Minibinder edits against a Streptomyces sigma-70 region 2 protein

A binder at this site has to cover a mostly helical surface where charged side chains, which are costly to take out of water, lie among aromatic and aliphatic ones. The target is an RNA polymerase sigma-70 region 2 domain-containing protein from Streptomyces, possibly a single domain of it, and the binder has 92 residues. All structures and changes in binding described here come from computation, not measurement.

Target sequence: MSATATRQRRHDDTPDTGGAFLRLSRLPSGPERDALREAIICAWLPVAKRLALRFRNKGENMEDLTQVASLALVKAVDRYDPDLGHAFPSYAIPVITGELKRHFRDYLWTLHIPRNIQEVRSRTRSARDALEQELGGRTPTIHEICLRTGMPRRM

Starting binder: PPGRSPTDADIRRIKRDFVALLEGYWERFLAIPNPTPDDAMAAMNAAQDGFTEFNYRNVSVYDERSERLWEELFELLEQLHERIMAEFFRRQ

Modelled complex:
């Protein structure tokens, strides 16, 4: 079920909603617009779920990940402007993926700040100790530590 | 224009412009004299919102080149997030 299988399913899994989005953008608020909006969202929900599946082994249950992806899809549908010439997935997929990544960052940051403080200090110390051994006892530079840990240095 | 894959020149310009955008978010965070955890979170979220708008303005097609560009820009955003976190903890 690799890239070849994904390619074969693109036309099956990529809804043709361009006309629907144009109509949605021109409808006044009301039941017809609401129904069309929901139809578009429902058409794209399988894509949102597949994007959520990419995150399934990161410590969250799939119900929560699917909810994050679904809410992000709703935001993307509501904010998308078909008159700008963008394909909807070129906008929506980055939005959904970004919200999934934000979810993990916000969750860990908000609930575990004391652990984050200890983790950053521990990661830095561990990287320094490992680099010192690799360098034959020379103290590594801040730049070398940043490269090893992936932490940014001063811009 | 909208509707085409970015050229190599487009990609270089877009990355340069995005780095400049991120430098602005970084400078704004540095200007907070005693940031709280909420200040750091707000700074990271503002940068991510700016990334979303920047990407929307600069990438209009769904293809392999545009997806790779998105991933490269997002890596830069993640580097900024890590810098904000590291600087916040350093000040503690």
């Amino acid at each position: 079920m690799s890239a070849t299988a994904t390619r074969q399913r693109r036309h099956d899994d990529t809804p043709d909603t361009g006309g629907a989005f144009l109509r949605l953008s021109r409808l006044p608020s009301g039941p017809e617009r609401d129904a069309l909006r929901e139809a578009i969202i429902c058409a794209w929900l399988p894509v949102a779920k597949r994007l959520a599946l990419r995150f399934r082994n990161k410590g969250e249950n799939m119900e929560d990940l699917t909810q994050v992806a679904s809410l992000a899809l709703v935001k993307a549908v509501d904010r998308y402007d078909p008159d700008l010439g963008h394909a909807f997935p070129s906008y929506a997929i980055p939005v959904i993926t970004g919200e999934l990544k934000r979810h993990f960052r916000d969750y860990l940051w908000t609930l575990h700040i004391p652990r984050n403080i200890q983790e950053v200090r521990s990661r830095t110390r561990s990287a320094r100790d490992a680099l010192e051994q690799e360098l034959g006892g020379r103290t590594p530079t801040i730049h070398e530590i940043c490269l090893r840990t992936g932490m940014p240095r001063r811009m | 224009p909208p509707g085409r894959s970015p050229t190599d020149a487009d990609i270089r310009r877009i990355k340069r412009d995005f780095v400049a955008l991120l430098e602005g978010y970084w400078e704004r965070f540095l200007a907070i004299p005693n940031p709280t955890p909420d200040d750091a979170m707000a700074a990271m979220n503002a940068a991510q919102d700016g990334f979303t708008e920047f990407n929307y303005r600069n990438v209009s097609v769904y293809d392999e080149r545009s997806e790779r560009l998105w991933e490269e820009l997002f890596e830069l955003l993640e580097q900024l997030h890590e810098r904000i976190m590291a600087e916040f903890f350093r000040r503690q």

Each mutant is made from, and compared with, the working design, meaning the best design up to that point.

Gln48Asn, in binder helix 2, is computed to be strongly unfavorable. The glutamine hydrogen-bonds to the target's Gly98 backbone and Arg105 while lying against Arg102. Asparagine holds the same amide one carbon closer to the helix and may fall short of these partners, but the mutant cannot be placed reliably on the target.

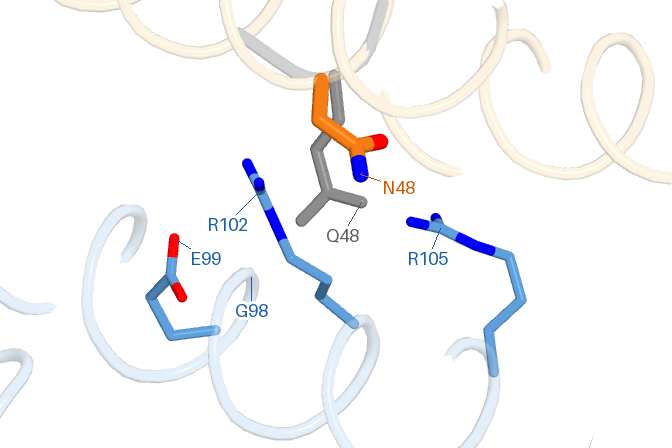
Gln48Asn near target Gly98, Arg102 and Arg105, with the old side chain gray, the new one orange and target residues blue. The close-ups each come from a single predicted structure, whose polar contacts are dashed; some don't hold up in repeat predictions, and the text doesn't count them.

Tyr56Leu, also in helix 2, is inferior by the score. The tyrosine nestles among target Leu84, His86 and Tyr91 and hydrogen-bonds to the Asp81 backbone. Leucine has neither ring nor hydroxyl. Either loss could matter, and the modelled complex is too uncertain to say which.

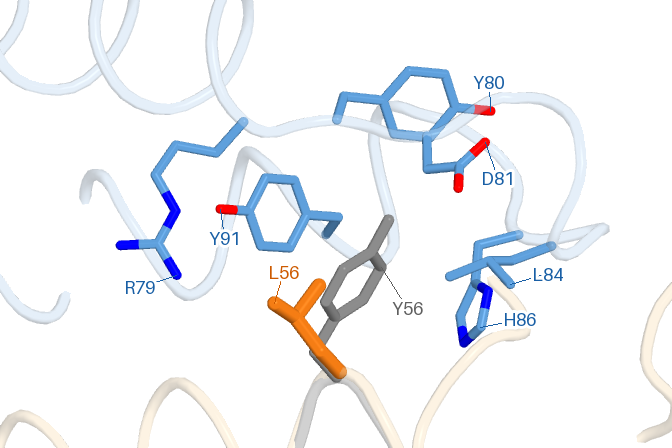
Tyr56Leu with target Asp81, Leu84, His86 and Tyr91.

Ala40Val, in helix 2, is computed to be strongly favorable and enters the working design. Both residues touch target Trp109. Valine's two extra methyl groups probably cover more of the indole, improving an existing hydrophobic contact without adding a partner.

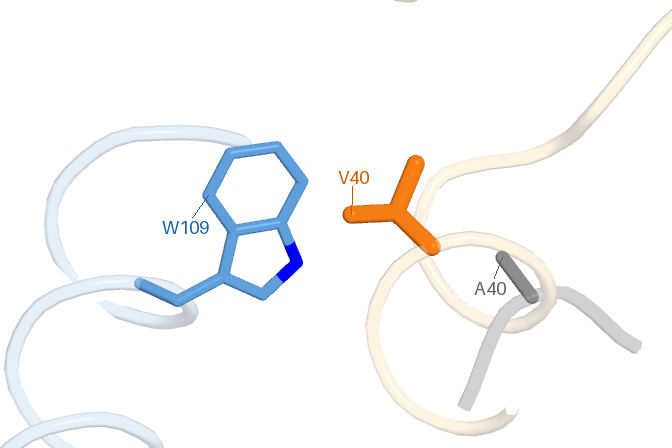
Ala40Val beside target Trp109.

Ser60Pro, in the loop between helices 2 and 3, is far inferior by the score. The serine backbone hydrogen-bonds to target Ala87 and Ser90, whereas proline keeps only the contact with His86. Binder Val61 picks up a bond to Ser90, but binder Tyr62 comes away from target His11, Pro89 and Ile93. Proline lacks an amide hydrogen and restricts the backbone, which likely disturbs the fit of the loop.

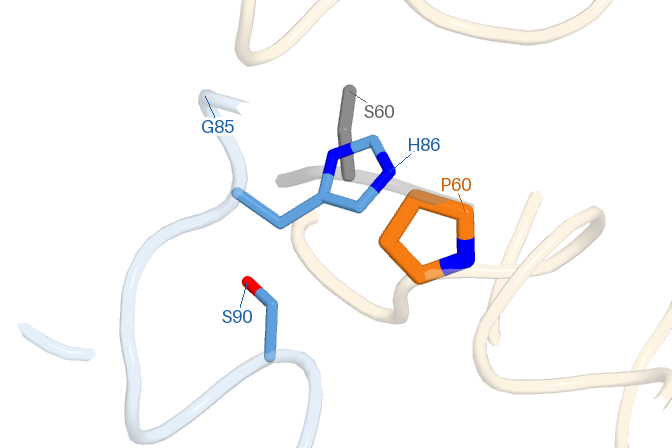
Ser60Pro with target Gly85, His86 and Ser90.

Gln48His is superior by the score and is carried forward. Histidine gives up glutamine's hydrogen bonds and rests against target Gly98 and Arg102. Elsewhere, binder Tyr62 gains a backbone bond to target Ser90 and binder Trp70 reaches Gly98, while binder Asn45 stops packing against Arg102. A compact polar ring may suit the shallow space over a glycine.

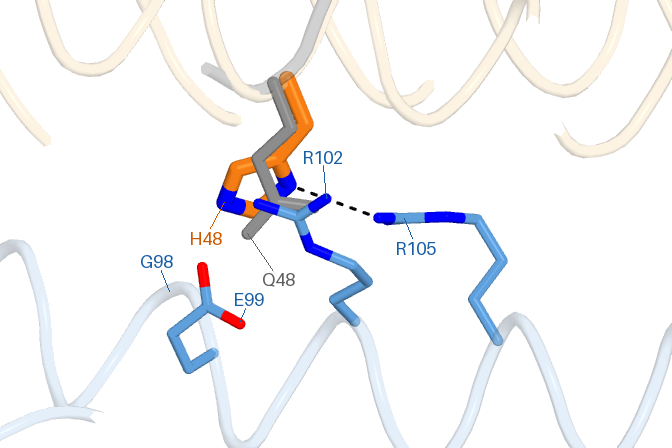
Gln48His with target Gly98, Arg102 and Arg105.

Met85Gln, in helix 3, leaves the score essentially unchanged, and methionine stays. Glutamine leans on target Trp109 as methionine does, and binder Tyr62 adds a contact with target Pro94. A polar side chain of similar length seems able to serve here.

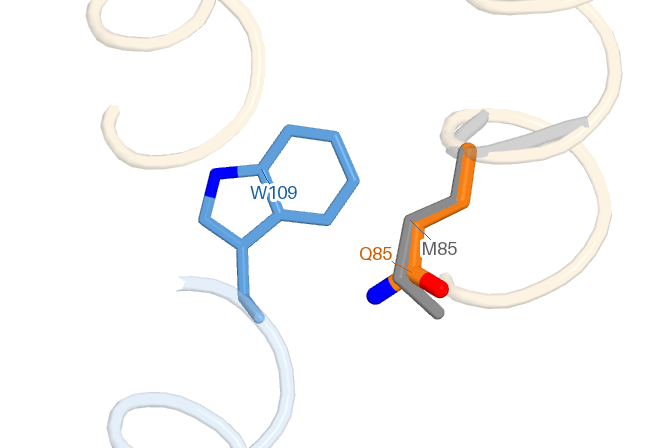
Met85Gln beside target Trp109.

Phe88Asp, a turn further along, is computed to be unfavorable. Phenylalanine covers target Trp109 and Ile113, but aspartate only grazes the tryptophan. The binder shifts, and its Phe89 also loses Ile113. A short, charged group is presumably a poor cover for this hydrophobic patch.

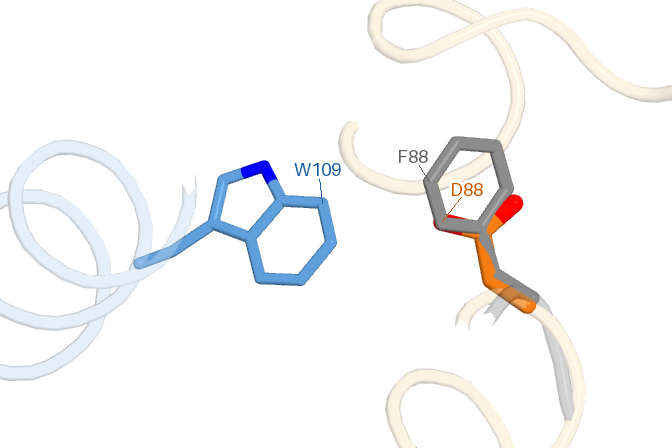
Phe88Asp beside target Trp109.

Asn34His, in a binder loop, is computed to be about neutral and is not kept. Neither side chain makes a lasting contact with the target, which is consistent with the lack of effect.

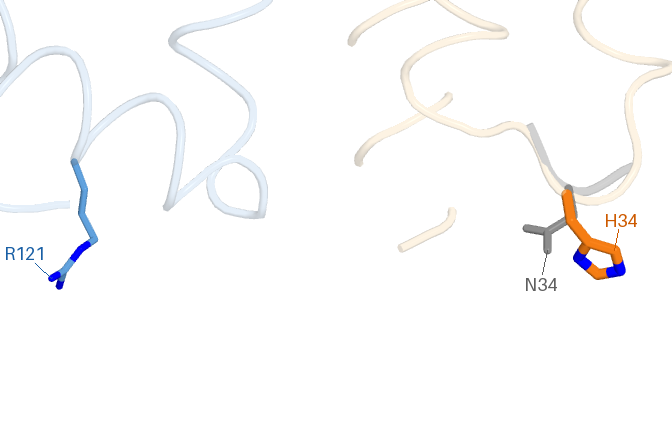
Asn34His with target Arg121.

For His48Phe, the computed change is strongly unfavorable. Phenylalanine retains target Gly98 and Arg102 and also meets Glu99. Binder Glu71 gains a salt bridge to target Lys101, while binder Tyr62 loses its backbone bond to target Ser90. Added contacts need not mean a better fit: the larger, nonpolar ring may crowd its charged neighbors or shield them from water.

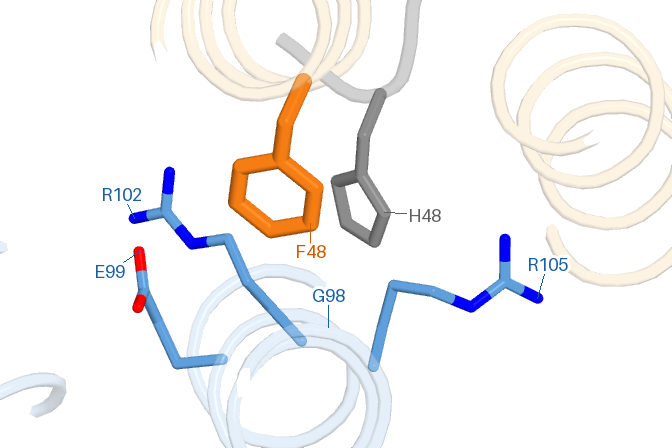
His48Phe with target Gly98, Glu99 and Arg102.

Met44Asp, in helix 2, gives a mutant far inferior by the score. Methionine spans target Arg105 and Trp109. Aspartate forms a salt bridge with the arginine but leaves the tryptophan, and the ion pair apparently cannot repay the lost packing and the cost of dehydrating a carboxylate.

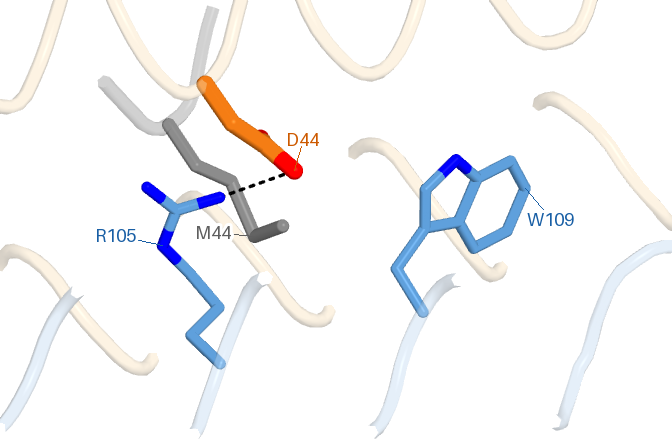
Met44Asp with target Arg105 and Trp109.

Asp38His, early in helix 2, is computed to be unfavorable. Neither residue steadily touches the target, yet the binder moves and its Phe89 parts from target Ile113. Direct contacts at the edited position do not explain this result.

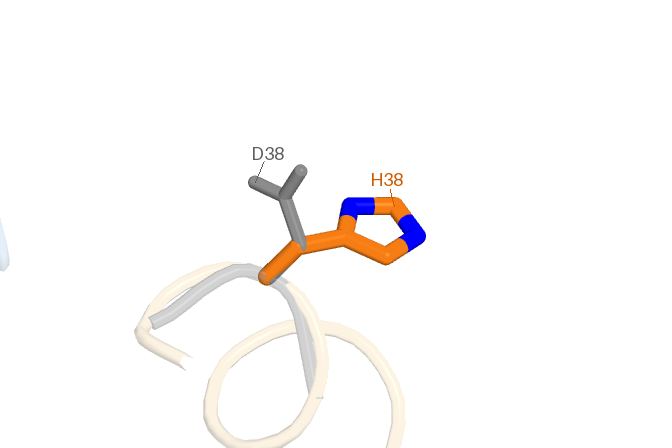
Asp38His, with no target residue near enough to be drawn.

By the score, His48Asp is far inferior. Aspartate forms salt bridges with target Arg102 and Arg105, and binder Glu71 pairs with target Lys101, but the packing against target Gly98 disappears. Taken with the asparagine and phenylalanine results, this suggests that the position needs a polar group with enough reach more than it needs a complementary charge.

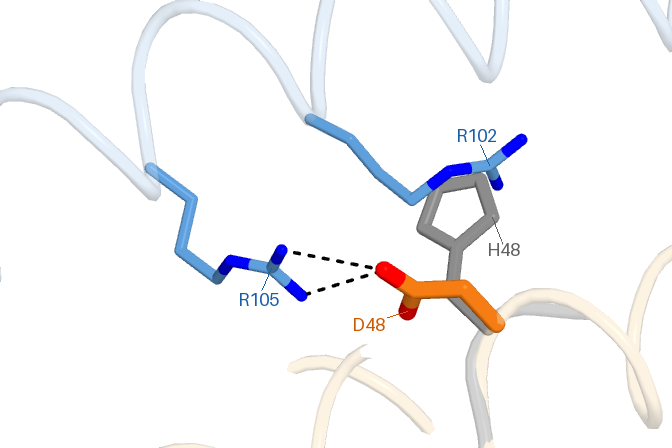
His48Asp with target Arg102 and Arg105.

Asn55His, in helix 2, is computed to be favorable and joins the working design. Asparagine only brushes target Pro94, whereas histidine settles against it. The flat imidazole probably offers the proline ring a broader surface, enough to outweigh the loss of the backbone bond from binder Tyr62 to target Ser90.

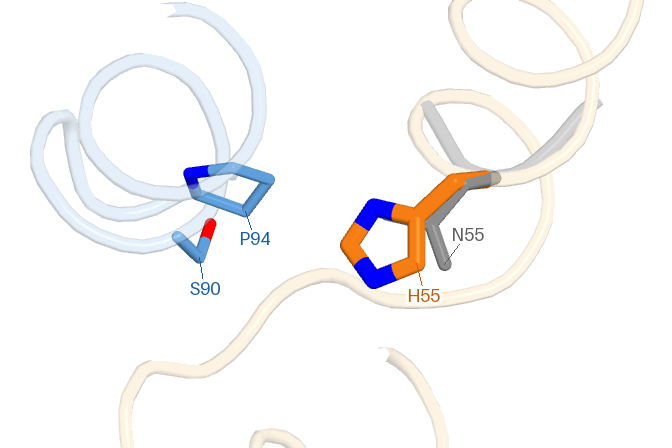
Asn55His with target Ser90 and Pro94.

Thr52Asp, in the same helix, scores about level with the working design and is not adopted. Threonine has only marginal contact with target Val95, and aspartate sits near the like charge of target Glu99. Water or the target's nearby Arg102 may soften the expected repulsion.

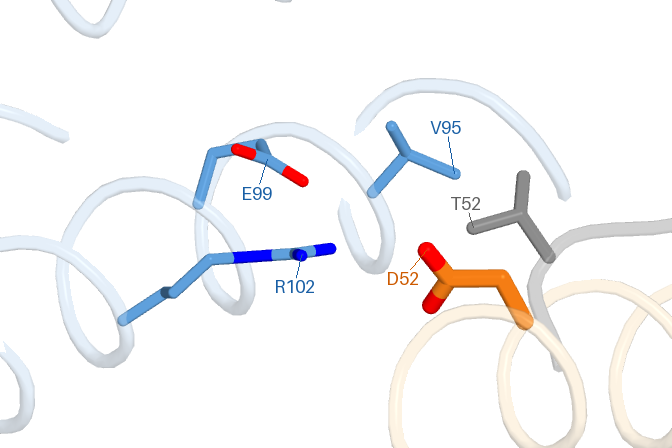
Thr52Asp with target Val95, Glu99 and Arg102.

The loop edit Tyr62Phe is inferior by the score. Without its hydroxyl, the residue keeps target His11, Pro89, Ser90 and Ile93 and regains the backbone bond to Ser90, but loses Thr14. Binder His55 and Tyr56 gain contacts with target Tyr91 and Arg79, respectively, while binder Trp70 lifts off target Pro94, Thr97 and Gly98. The hydroxyl may therefore help seat both the loop and the following helix.

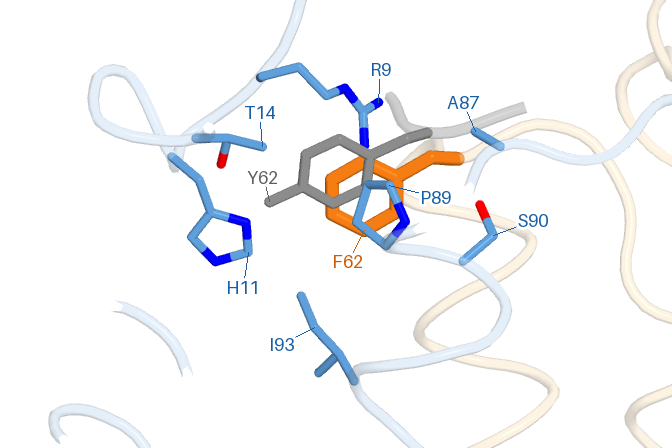
Tyr62Phe with target His11, Thr14, Pro89, Ser90 and Ile93.

Trp70Phe, in helix 3, makes no clear computed difference, so tryptophan remains. The smaller ring holds target Pro94 and Thr97 but not Gly98 or Lys101. Binder Phe74 takes up a contact with Gly98, which may compensate.

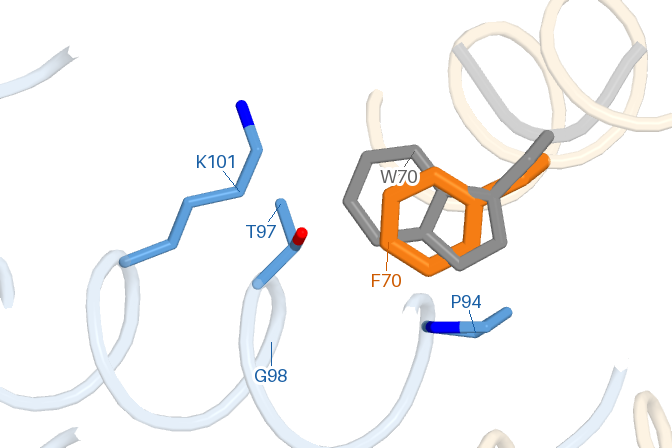
Trp70Phe with target Pro94, Thr97, Gly98 and Lys101.

The best design overall carries Ala40Val, Gln48His and Asn55His. It is far superior to the start by the score, and its interface is predicted with confidence.

Final binder: PPGRSPTDADIRRIKRDFVALLEGYWERFLAIPNPTPDDVMAAMNAAHDGFTEFHYRNVSVYDERSERLWEELFELLEQLHERIMAEFFRRQ

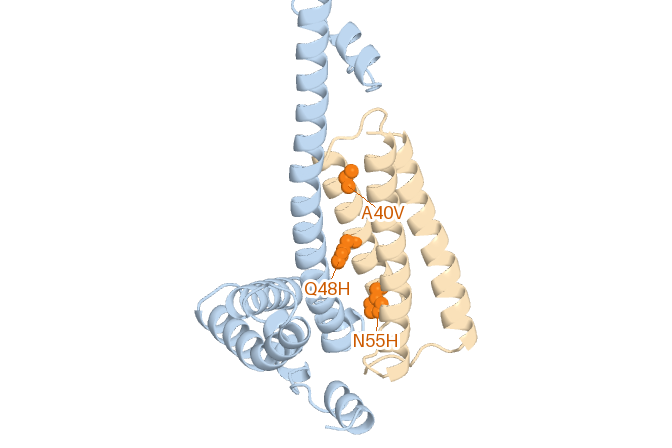
The whole final complex, with the target pale blue, the binder pale orange and side chains that differ from the start as orange spheres.

The predictions favor a largely hydrophobic cover for target Trp109 and Ile113, supplied by binder Pro37, Val40, Met41, Met44, Met85, Phe88 and Phe89. Valine is much preferred to alanine at position 40, and position 85 tolerates glutamine. Along the target helix running from Pro94 to Arg105, they favor histidine at binder positions 48 and 55 and accept either tryptophan or phenylalanine at 70. Binder Asn45 and Asp49, untested here, provide polar partners for the arginines of that helix.

At the other end of the interface, the predictions favor tyrosine at binder positions 56 and 62, and a residue at 60 whose backbone can hydrogen-bond to target Ala87 and Ser90. They argue against proline at binder position 60, histidine at 38, a short or bulky nonpolar side chain at 48, and aspartate at 44, 48 or 88. Where an edit trades packing for a salt bridge to the target's arginines, the predictions prefer the packing.